# Designing a Helical Binder Against a Peptidase Domain: Worked Mutants

The target is a peptidase M15C domain-containing protein from Nitrospira; the sequence shown may be one domain of it. The binder is a minibinder of 71 residues. Every effect on binding described here comes from a structure prediction model, not from a laboratory test.

Target sequence: MADRDLNHLHPQVEAAARAAIAECEAAGMPVLVTCTYRSDQEQNELYAQGRTKPGRIVTNARAGESFHQYRLALDLYPLVNGKPDFSGTHPNWHKIAAIFIKHGFEWGYNWKRFREMPHFQMTGGHPLSYYQRGGQL

Starting design: MTLLEKVMAFVKEFFEKYGYQMSEDLAIVLYEYYMEKLKKNGASEEELKELKKFTKDLYKKLFGKDFKFPQ

Here is the predicted structure of the unmutated complex.
């Protein structure tokens, strides 16, 4: 079962995410958080989709290769009239992203290769390998 | 339309358009979101059971798998 608890984020990421979410809500742009922490097992199961399991490929990251595992990322969807926007086309996506970027997040939609529209992360400018070696934000 | 009927229509739309393309965990999260929405709007136990049955039957029909209900 996906972890959606903001308390399970790194403390700096949690504080920034809560502030960004509150700002989005104050601007009339509520969000649904769908994922925070992801375990090795959960990441490998997600990786298997579209490879050894049916469905569309949704990630290129195996266990140890996602900032979700280091508590540095969350996934969210805009709520528009009480419904999450799965189309990715509602203008609130970019407005919400601008708020999150202001609070120190990187948006997965801006990635060159495998874009993840709902994905936001705070890496402090460090590569994944830094956190794999026990680095701290 | 009742809130239950609107939710069932949205769940159907979601699974038909996006569920095949999304992770099973996301489908569970969206089910939980709508269960909570119904509860907050005073849905009866029978209405909650109806959404659960609808989701189970639809997911099985479309994807050939049992839906993993949250506990």
């Amino acid at each position: 079962m996906a972890d959606r608890d903001l308390n399970h984020l790194h403390p700096q990421v949690e504080a920034a995410a809560r502030a960004a979410i509150a700002e989005c809500e104050a601007a009339g742009m509520p969000v649904l958080v769908t994922c925070t922490y992801r375990s090795d097992q959960e990441q490998n199961e997600l990786y298997a989709q579209g490879r050894t399991k049916p469905g569309r490929i949704v990630t290129n990251a195996r266990a140890g290769e996602s900032f979700h595992q280091y508590r540095l990322a969350l996934d969210l969807y805009p709520l528009v009239n009480g419904k999450p926007d799965f189309s990715g086309t509602h203008p609130n996506w970019h407005k919400i992203a601008a708020i999150f970027i202001k609070h120190g997040f990187e948006w997965g939609y801006n990635w060159k290769r495998f874009r993840e529209m709902p994905h936001f992360q705070m890496t402090g400018g460090h590569p994944l390998s830094y956190y794999q070696r026990g680095g701290q934000l | 339309m009742t809130l239950l009927e609107k939710v069932m229509a949205f769940v159907k739309e979601f699974f038909e358009k996006y569920g095949y393309q999304m992770s099973e965990d996301l489908a569970i999260v969206l089910y939980e979101y709508y269960m909570e929405k119904l509860k907050k709007n005073g849905a009866s136990e029978e209405e909650l059971k109806e959404l659960k049955k609808f989701t189970k039957d639809l997911y099985k029909k479309l994807f050939g798998k049992d839906f993993k209900f949250p506990q």

In the starting design, two binder helices lie against the target. From helix 1, Phe10 rests on the target's Lys83, Phe14 and Tyr18 meet its Phe86, and Tyr20 and Gln21 reach Gly55 and Arg56. From helix 2, Leu26 sits against target Thr34 and Tyr77, Val29 against Arg4 and Thr34, and Leu30 against Pro84 and Phe86. Tyr33 touches target Leu32 and Leu79, and its side chain hydrogen-bonds to the backbone of Gly82. Glu32 forms a salt bridge with target Arg4, while Asp25 touches Ala2 but lies near Glu42, which carries the same charge.

Each mutant below is made from the running best, and replaces it only if predicted to bind better. The starting design is the first running best.

## 1. Tyr18 to Ile with Val29 to Asp

Problem: Tyr18 is on binder helix 1 and Val29 on helix 2. Could Tyr18 to Ile together with Val29 to Asp weaken the interaction with the target?

Solution: Yes, the pair is predicted to weaken it, and the starting design remains the running best. Tyr18 had lain against target Phe86, and Val29 against Arg4 and Thr34. The mutant's placement is too uncertain to read new contacts. Isoleucine lacks tyrosine's aromatic ring and aspartate brings charge to an apolar position; either could be the cause, and this mutant cannot separate them.

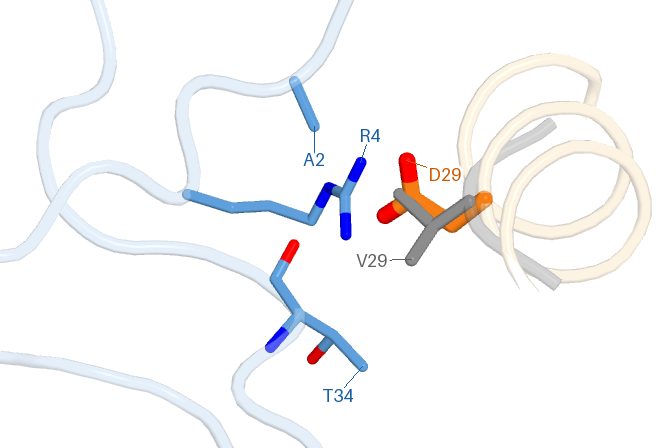
Val29 to Asp laid onto the earlier design's pose, with the old side chain gray, the new one orange, and target Ala2, Arg4 and Thr34 blue. Only one of the repeated predictions is pictured each time, with dashes for its possible hydrogen bonds; the text follows the consensus of the predictions, so the two can differ.

## 2. Phe14 to Leu with Glu36 to Asp

Problem: Phe14 is on helix 1; Glu36 is on helix 2, with no steady target contact. Judge the variant carrying Phe14 to Leu and Glu36 to Asp: does binding to the target drop?

Solution: No, it is predicted to climb by a large margin, and this mutant becomes the running best. Phe14 touched target Phe86; Leu14 touches both Pro84 and Phe86. Asp36 still makes no steady contact. Tyr18 gains target Ser87, while Glu32 loses its salt bridge with Arg4 and Tyr33 its hydrogen bond to Gly82. The smaller leucine may fit this apolar patch better, but the two substitutions came together, so neither earns sole credit.

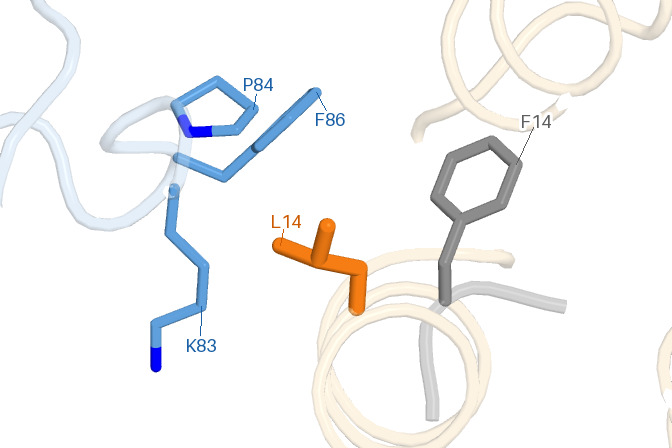
Phe14 to Leu, shown with target Lys83, Pro84 and Phe86.

## 3. Tyr20 to Lys

Problem: Tyr20 is near the end of helix 1. Assuming the Tyr20 to Lys variant were built, would it beat the running best at binding the target?

Solution: Probably not; the two are predicted to be about even, so the running best stays. Tyr20 lies against target Arg56, whereas Lys20 only grazes it. Lysine and arginine are both positive, so little attraction is expected between them. The level outcome suggests that the tyrosine's contact contributes little here.

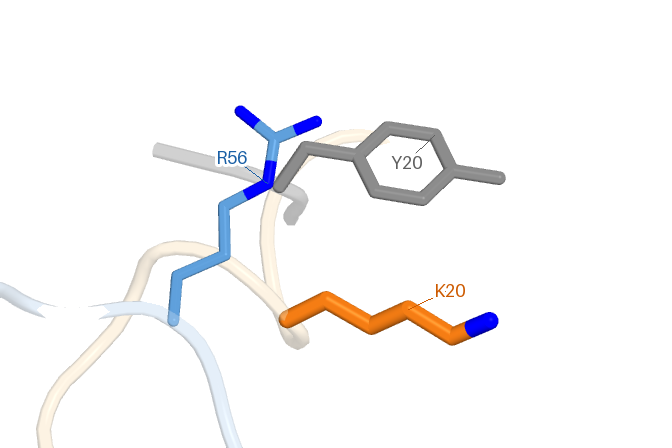
Tyr20 to Lys, shown with target Arg56.

## 4. Val29 to Gln with Tyr33 to Phe

Problem: Both residues are on helix 2. I hope you don't mind my asking, but does combining Val29 to Gln with Tyr33 to Phe reduce how well the binder holds onto the target?

Solution: Yes, the predicted hold is greatly reduced, and the running best is kept. Gln29 keeps the contact with target Arg4 but loses Thr34. Phe33 keeps both Leu32 and Leu79. Elsewhere, Leu14 gains Lys83 and Tyr20 loses Arg56. Putting a polar amide in place of apolar valine may be costly, but the loss of tyrosine's hydroxyl could also matter, and the pair leaves the question open.

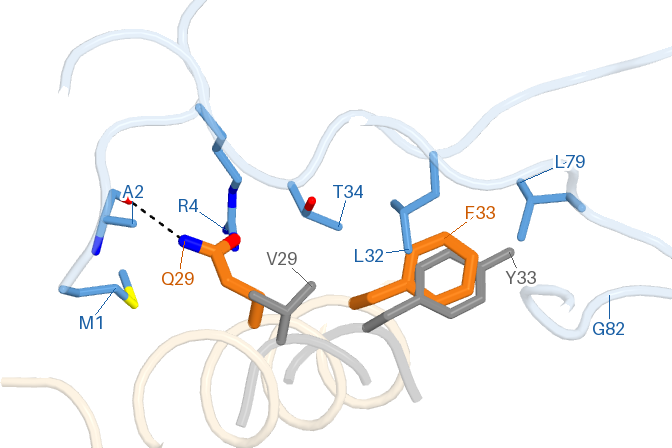
Val29 to Gln and Tyr33 to Phe, shown with target Met1, Ala2, Arg4, Leu32, Thr34, Leu79 and Gly82.

## 5. Lys37 to Met

Problem: Lys37 is on helix 2, at the margin of the interface. Would swapping the running best for the Lys37 to Met variant improve our hit against the target?

Solution: Yes, a predicted improvement, and this mutant becomes the running best. Position 37 makes only a slight contact with target Gly82 before and after. Elsewhere, Leu14 gains Lys83, and the backbones of Tyr20 and target Arg56 form a hydrogen bond. The substitution removes a positive charge, but the local contacts do not explain the gain.

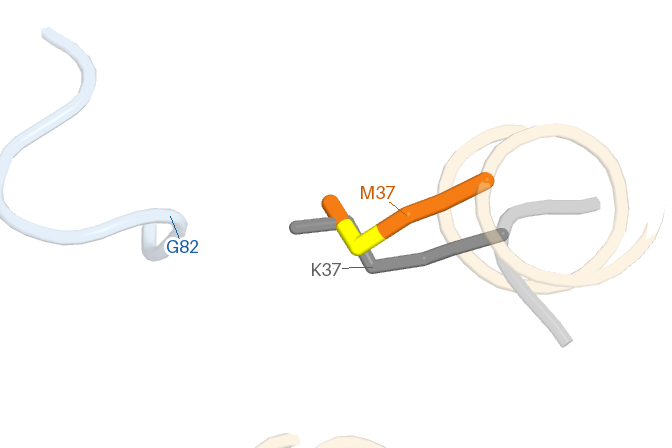
Lys37 to Met, shown with target Gly82.

## 6. Val29 to Asp with Leu30 to Trp

Problem: These neighbors are on helix 2. Could Val29 to Asp with Leu30 to Trp weaken the interaction with the target?

Solution: Yes, it is predicted to weaken it severely, so the running best stands. Val29 had touched target Arg4 and Thr34, and Leu30 had covered Phe86. Neither replacement can be placed reliably. Tryptophan is much bulkier than leucine and aspartate is charged where valine was apolar; either change may be poorly tolerated, and the pair does not say which dominates.

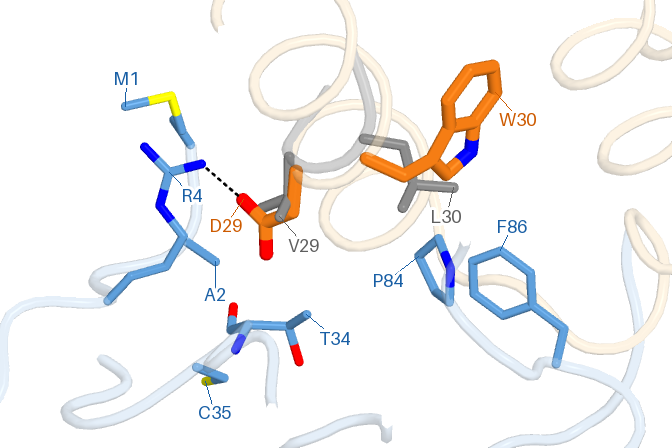
Val29 to Asp and Leu30 to Trp, shown with target Met1, Ala2, Arg4, Thr34, Cys35, Pro84 and Phe86.

## 7. Leu14 to Lys

Problem: Leu14 is on helix 1. Judge the Leu14 to Lys variant: does binding to the target drop?

Solution: Yes, it is predicted to drop sharply, and the running best is unchanged. Leu14 touches target Lys83, Pro84 and Phe86; Lys14 has no dependable placement. The likely reason is charge: lysine brings a positive group to an apolar patch beside the target's own positive Lys83.

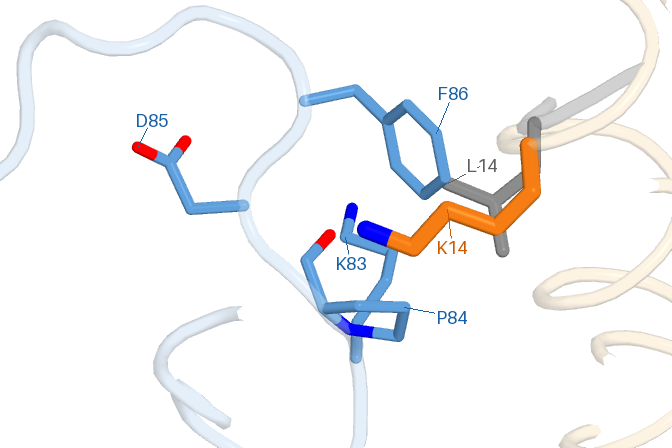
Leu14 to Lys laid onto the earlier design's pose, with target Lys83, Pro84, Asp85 and Phe86.

## 8. Val7 to Ile

Problem: Val7 is on helix 1 and has no steady target contact. Assuming the Val7 to Ile variant were built, would it beat the running best at binding the target?

Solution: Probably not; they are predicted to be about even, and the running best stays. Ile7 also makes no steady contact. The one change is elsewhere: Met22 loses a hydrogen bond from its backbone to target Gln49. A slightly larger apolar side chain away from the target would be expected to matter little.

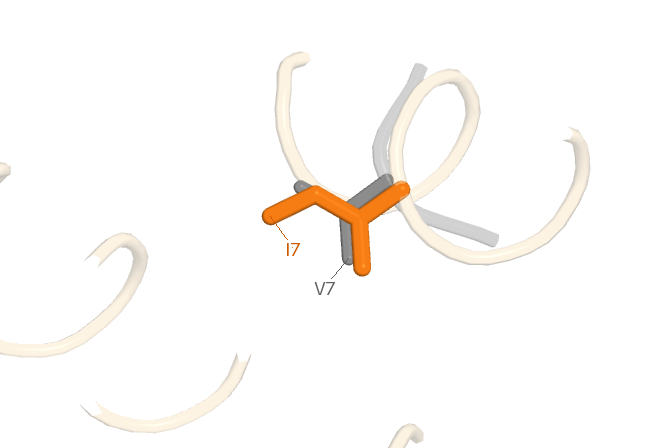
Val7 to Ile, with no target residue close enough to be drawn.

## 9. Asp25 to Phe

Problem: Asp25 is at the start of helix 2. I hope you don't mind my asking, but does Asp25 to Phe reduce how well the binder holds onto the target?

Solution: No, the predicted hold is about the same, and the running best is retained. Asp25 touches target Met1 and Ala2, with like-charged Glu42 nearby. Phe25 keeps Met1, loses Ala2, and reaches Glu42, Glu45 and Leu46, while Tyr20 loses Arg56. Removing the charge clash and adding contacts might have been expected to help; the contacts do not show why it doesn't.

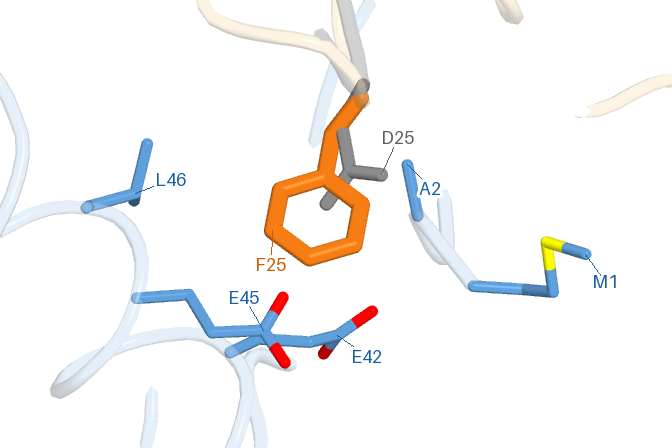
Asp25 to Phe, shown with target Met1, Ala2, Glu42, Glu45 and Leu46.

## 10. Glu32 to Asp with Gln71 to Leu

Problem: Glu32 is on helix 2, and Gln71 is the last residue, in a loop. Would swapping the running best for the variant with Glu32 to Asp and Gln71 to Leu improve our hit against the target?

Solution: No, it is predicted to be a lateral change, and the running best stays. Glu32 makes only a slight contact with target Met1; Asp32 settles against Met1 and forms a salt bridge with Arg4. Position 71 has no steady contact either way. The salt bridge brings no visible net gain, perhaps because an exposed one often adds little.

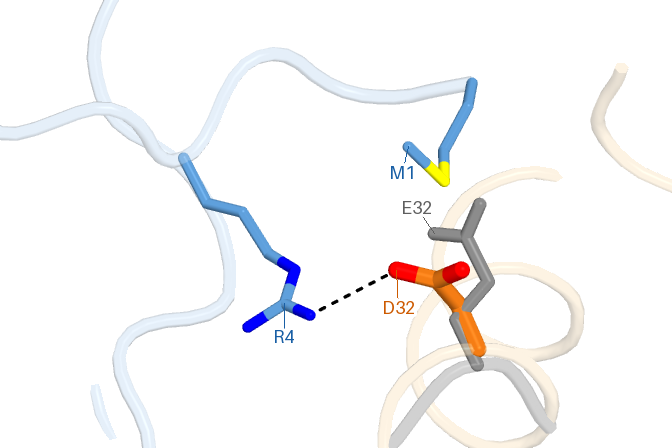
Glu32 to Asp, shown with target Met1 and Arg4.

## 11. Tyr18 to Ser

Problem: Tyr18, on helix 1, is now changed alone. Could Tyr18 to Ser weaken the interaction with the target?

Solution: Yes, it is predicted to weaken it severely, and the running best holds. Tyr18 covers target Phe86 and Ser87; Ser18 keeps only Phe86. Leu30 gains Pro84, while Asp25 loses Met1 and moves away from Glu42. Serine is small and has no aromatic ring, so it probably covers Phe86 far less well.

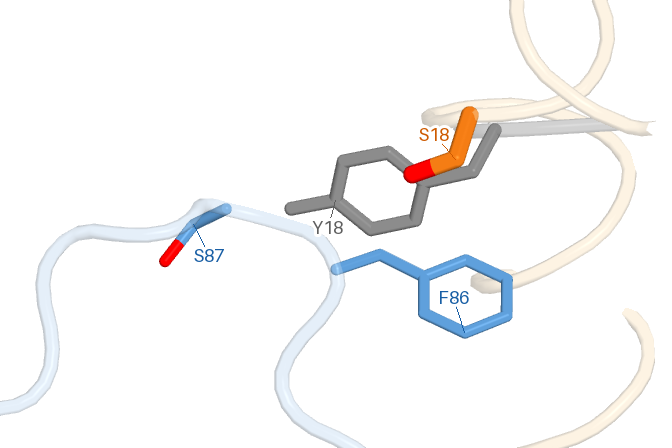
Tyr18 to Ser, shown with target Phe86 and Ser87.

## 12. Phe10 to Asp

Problem: Phe10 is on helix 1. Judge the Phe10 to Asp variant: does binding to the target drop?

Solution: No, it is predicted to climb, and this mutant becomes the running best. Both Phe10 and Asp10 touch target Lys83, but aspartate's negative charge suits that positive residue, which probably helps. Elsewhere, the side chain of Lys6 gains a hydrogen bond to the backbone of Asn81, and Tyr33 gains contact with Gly82 and a hydrogen bond to its backbone. Tyr34 loses its own bond to Gly82, and Asp25 loses Ala2.

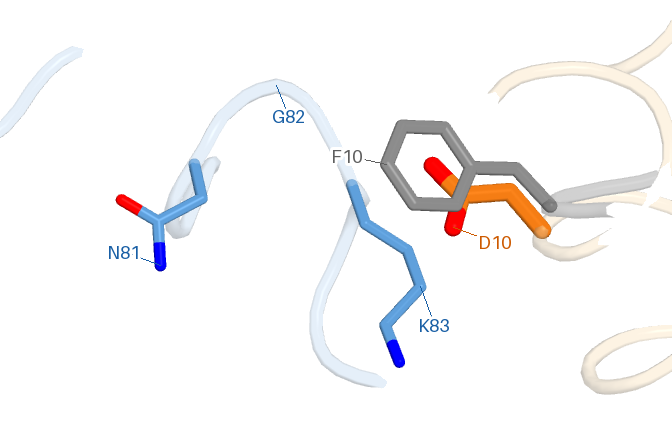
Phe10 to Asp, shown with target Asn81, Gly82 and Lys83.

## 13. Leu30 to Ser

Problem: Leu30 is on helix 2. Assuming the Leu30 to Ser variant were built, would it beat the running best at binding the target?

Solution: Probably not; it is predicted to fall short, and the running best stays. Leu30 rests on target Phe86, which Ser30 scarcely reaches. Asp25 gains Ala2 and Tyr33 gains Pro84, evidently without making up the difference. Serine is smaller and more polar, a poor replacement against an aromatic ring.

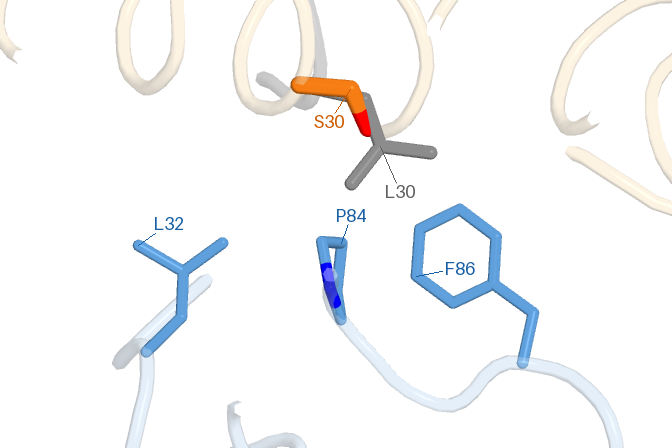
Leu30 to Ser, shown with target Leu32, Pro84 and Phe86.

## 14. Tyr33 to Leu

Problem: Tyr33 is on helix 2. I hope you don't mind my asking, but does Tyr33 to Leu reduce how well the binder holds onto the target?

Solution: Yes, the predicted hold is greatly reduced, and the running best is kept. Tyr33 touches target Leu32, Leu79 and Gly82 and hydrogen-bonds to the Gly82 backbone. Leu33 keeps Leu32 and gains Pro84, but loses the rest. Asp25 gains Ala2 and a hydrogen bond to the Met1 backbone, while Lys6 loses its bond to Asn81. Leucine has neither ring nor hydroxyl, which probably accounts for much of the loss.

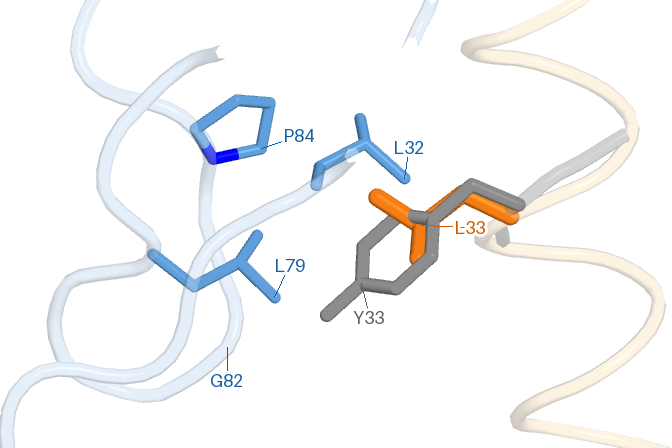
Tyr33 to Leu, shown with target Leu32, Leu79, Gly82 and Pro84.

## 15. Tyr18 to Asn with Leu30 to Met

Problem: Tyr18 is on helix 1 and Leu30 on helix 2. Would swapping the running best for the variant with Tyr18 to Asn and Leu30 to Met improve our hit against the target?

Solution: No, it is predicted to be a serious setback, and the running best stays. Asn18 keeps target Phe86 but loses Ser87. Met30 keeps Phe86 and adds Pro84. Tyr33 gains Pro84, Leu14 loses it, and Tyr20 loses Arg56. Losing the aromatic ring at 18 is a likely contributor, in line with Tyr18 to Ser, but the share due to Met30 is unknown.

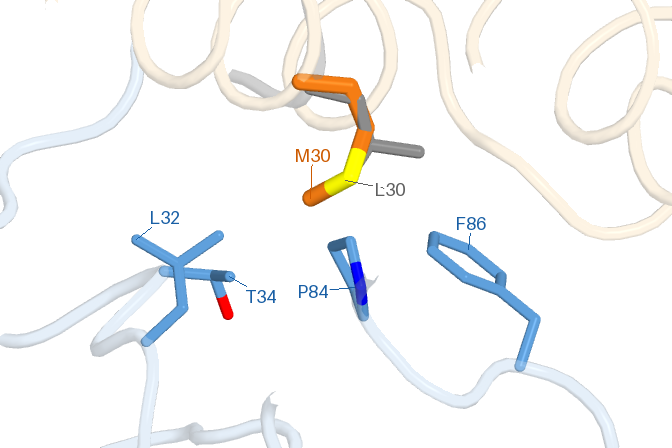
Leu30 to Met, shown with target Leu32, Thr34, Pro84 and Phe86.

## 16. Met37 to Asp

Problem: Met37 is on helix 2. Could Met37 to Asp weaken the interaction with the target?

Solution: Unlikely; binding is predicted to stay similar, and the running best is unchanged. Met37 touches target Gly82, and Asp37 has no steady contact. That contact therefore seems to be worth little. The earlier gain at this position may owe more to losing lysine than to acquiring methionine.

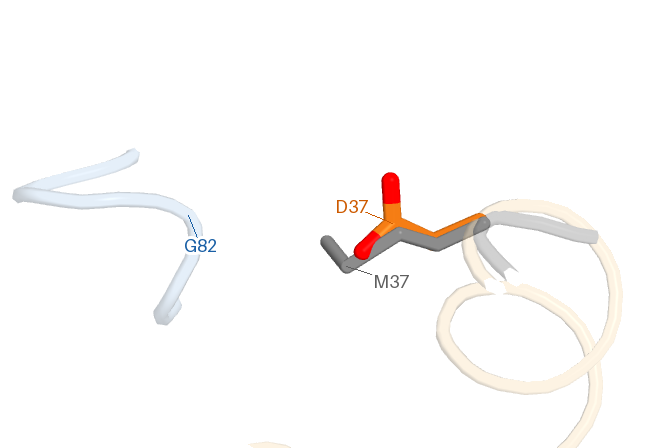
Met37 to Asp, shown with target Gly82.

## 17. Lys6 to Phe

Problem: Lys6 is on helix 1. Judge the Lys6 to Phe variant: does binding to the target drop?

Solution: Yes, it is predicted to drop, and the running best stays. The Lys6 side chain hydrogen-bonds to the backbone of target Asn81; Phe6 makes no steady contact. Phenylalanine's side chain cannot form such a bond, which is the probable reason.

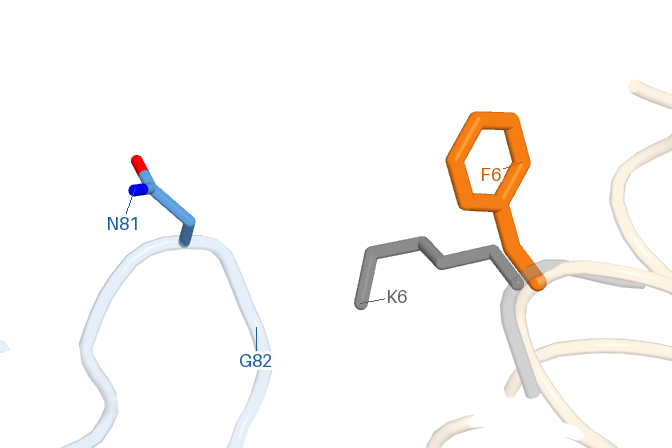
Lys6 to Phe, shown with target Asn81 and Gly82.

## The best design and what this target wants

The overall best is the Phe10 to Asp mutant, which also carries Leu14, Asp36 and Met37. It is predicted to bind far better than the starting design.

Final design: MTLLEKVMADVKELFEKYGYQMSEDLAIVLYEYYMDMLKKNGASEEELKELKKFTKDLYKKLFGKDFKFPQ

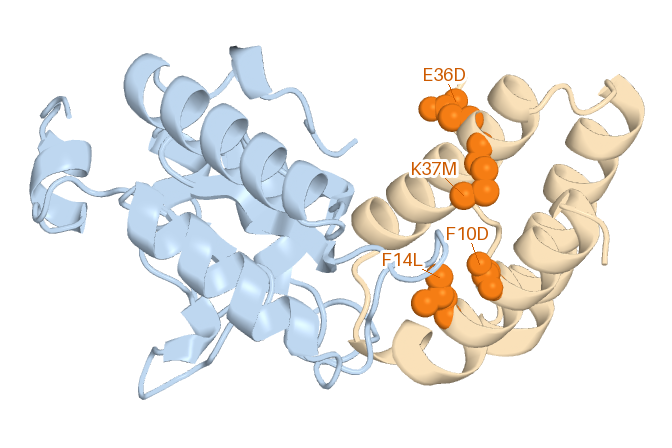
The whole final complex, target pale blue and binder pale orange, with side chains that differ from the start as orange spheres.

The predictions favor a binder that covers the target's Pro84 and Phe86 with fitted, uncharged side chains. Position 14 wants an apolar residue: leucine serves well, and lysine is heavily penalized. Position 18 wants tyrosine, since serine alone costs a great deal, and the pairs containing isoleucine or asparagine also lose. Position 30 favors leucine over serine; tryptophan and methionine appeared only in losing pairs, so their own effects remain unsettled.

Position 33 wants tyrosine, which combines contact with target Leu32 and Leu79 with a hydrogen bond to Gly82. Leucine is much worse there, and phenylalanine was tested only alongside another change. Valine at 29 looks worth keeping, though every replacement there also came in a pair.

Around the target's Lys83, charge matters: aspartate at 10 is favored over phenylalanine. Nearby, lysine at 6 is worth keeping for its bond to Asn81. Position 37 does better without lysine, and methionine and aspartate look equivalent.

Other positions are forgiving. Tyr20 to Lys, Val7 to Ile and Asp25 to Phe change little, as does Glu32 to Asp paired with a change at 71. Above all, the predictions advise against positive charge beside Lys83 at position 14, and against small or polar replacements where the binder covers Phe86. New contacts alone are no guarantee: several mutants gain them without any predicted benefit.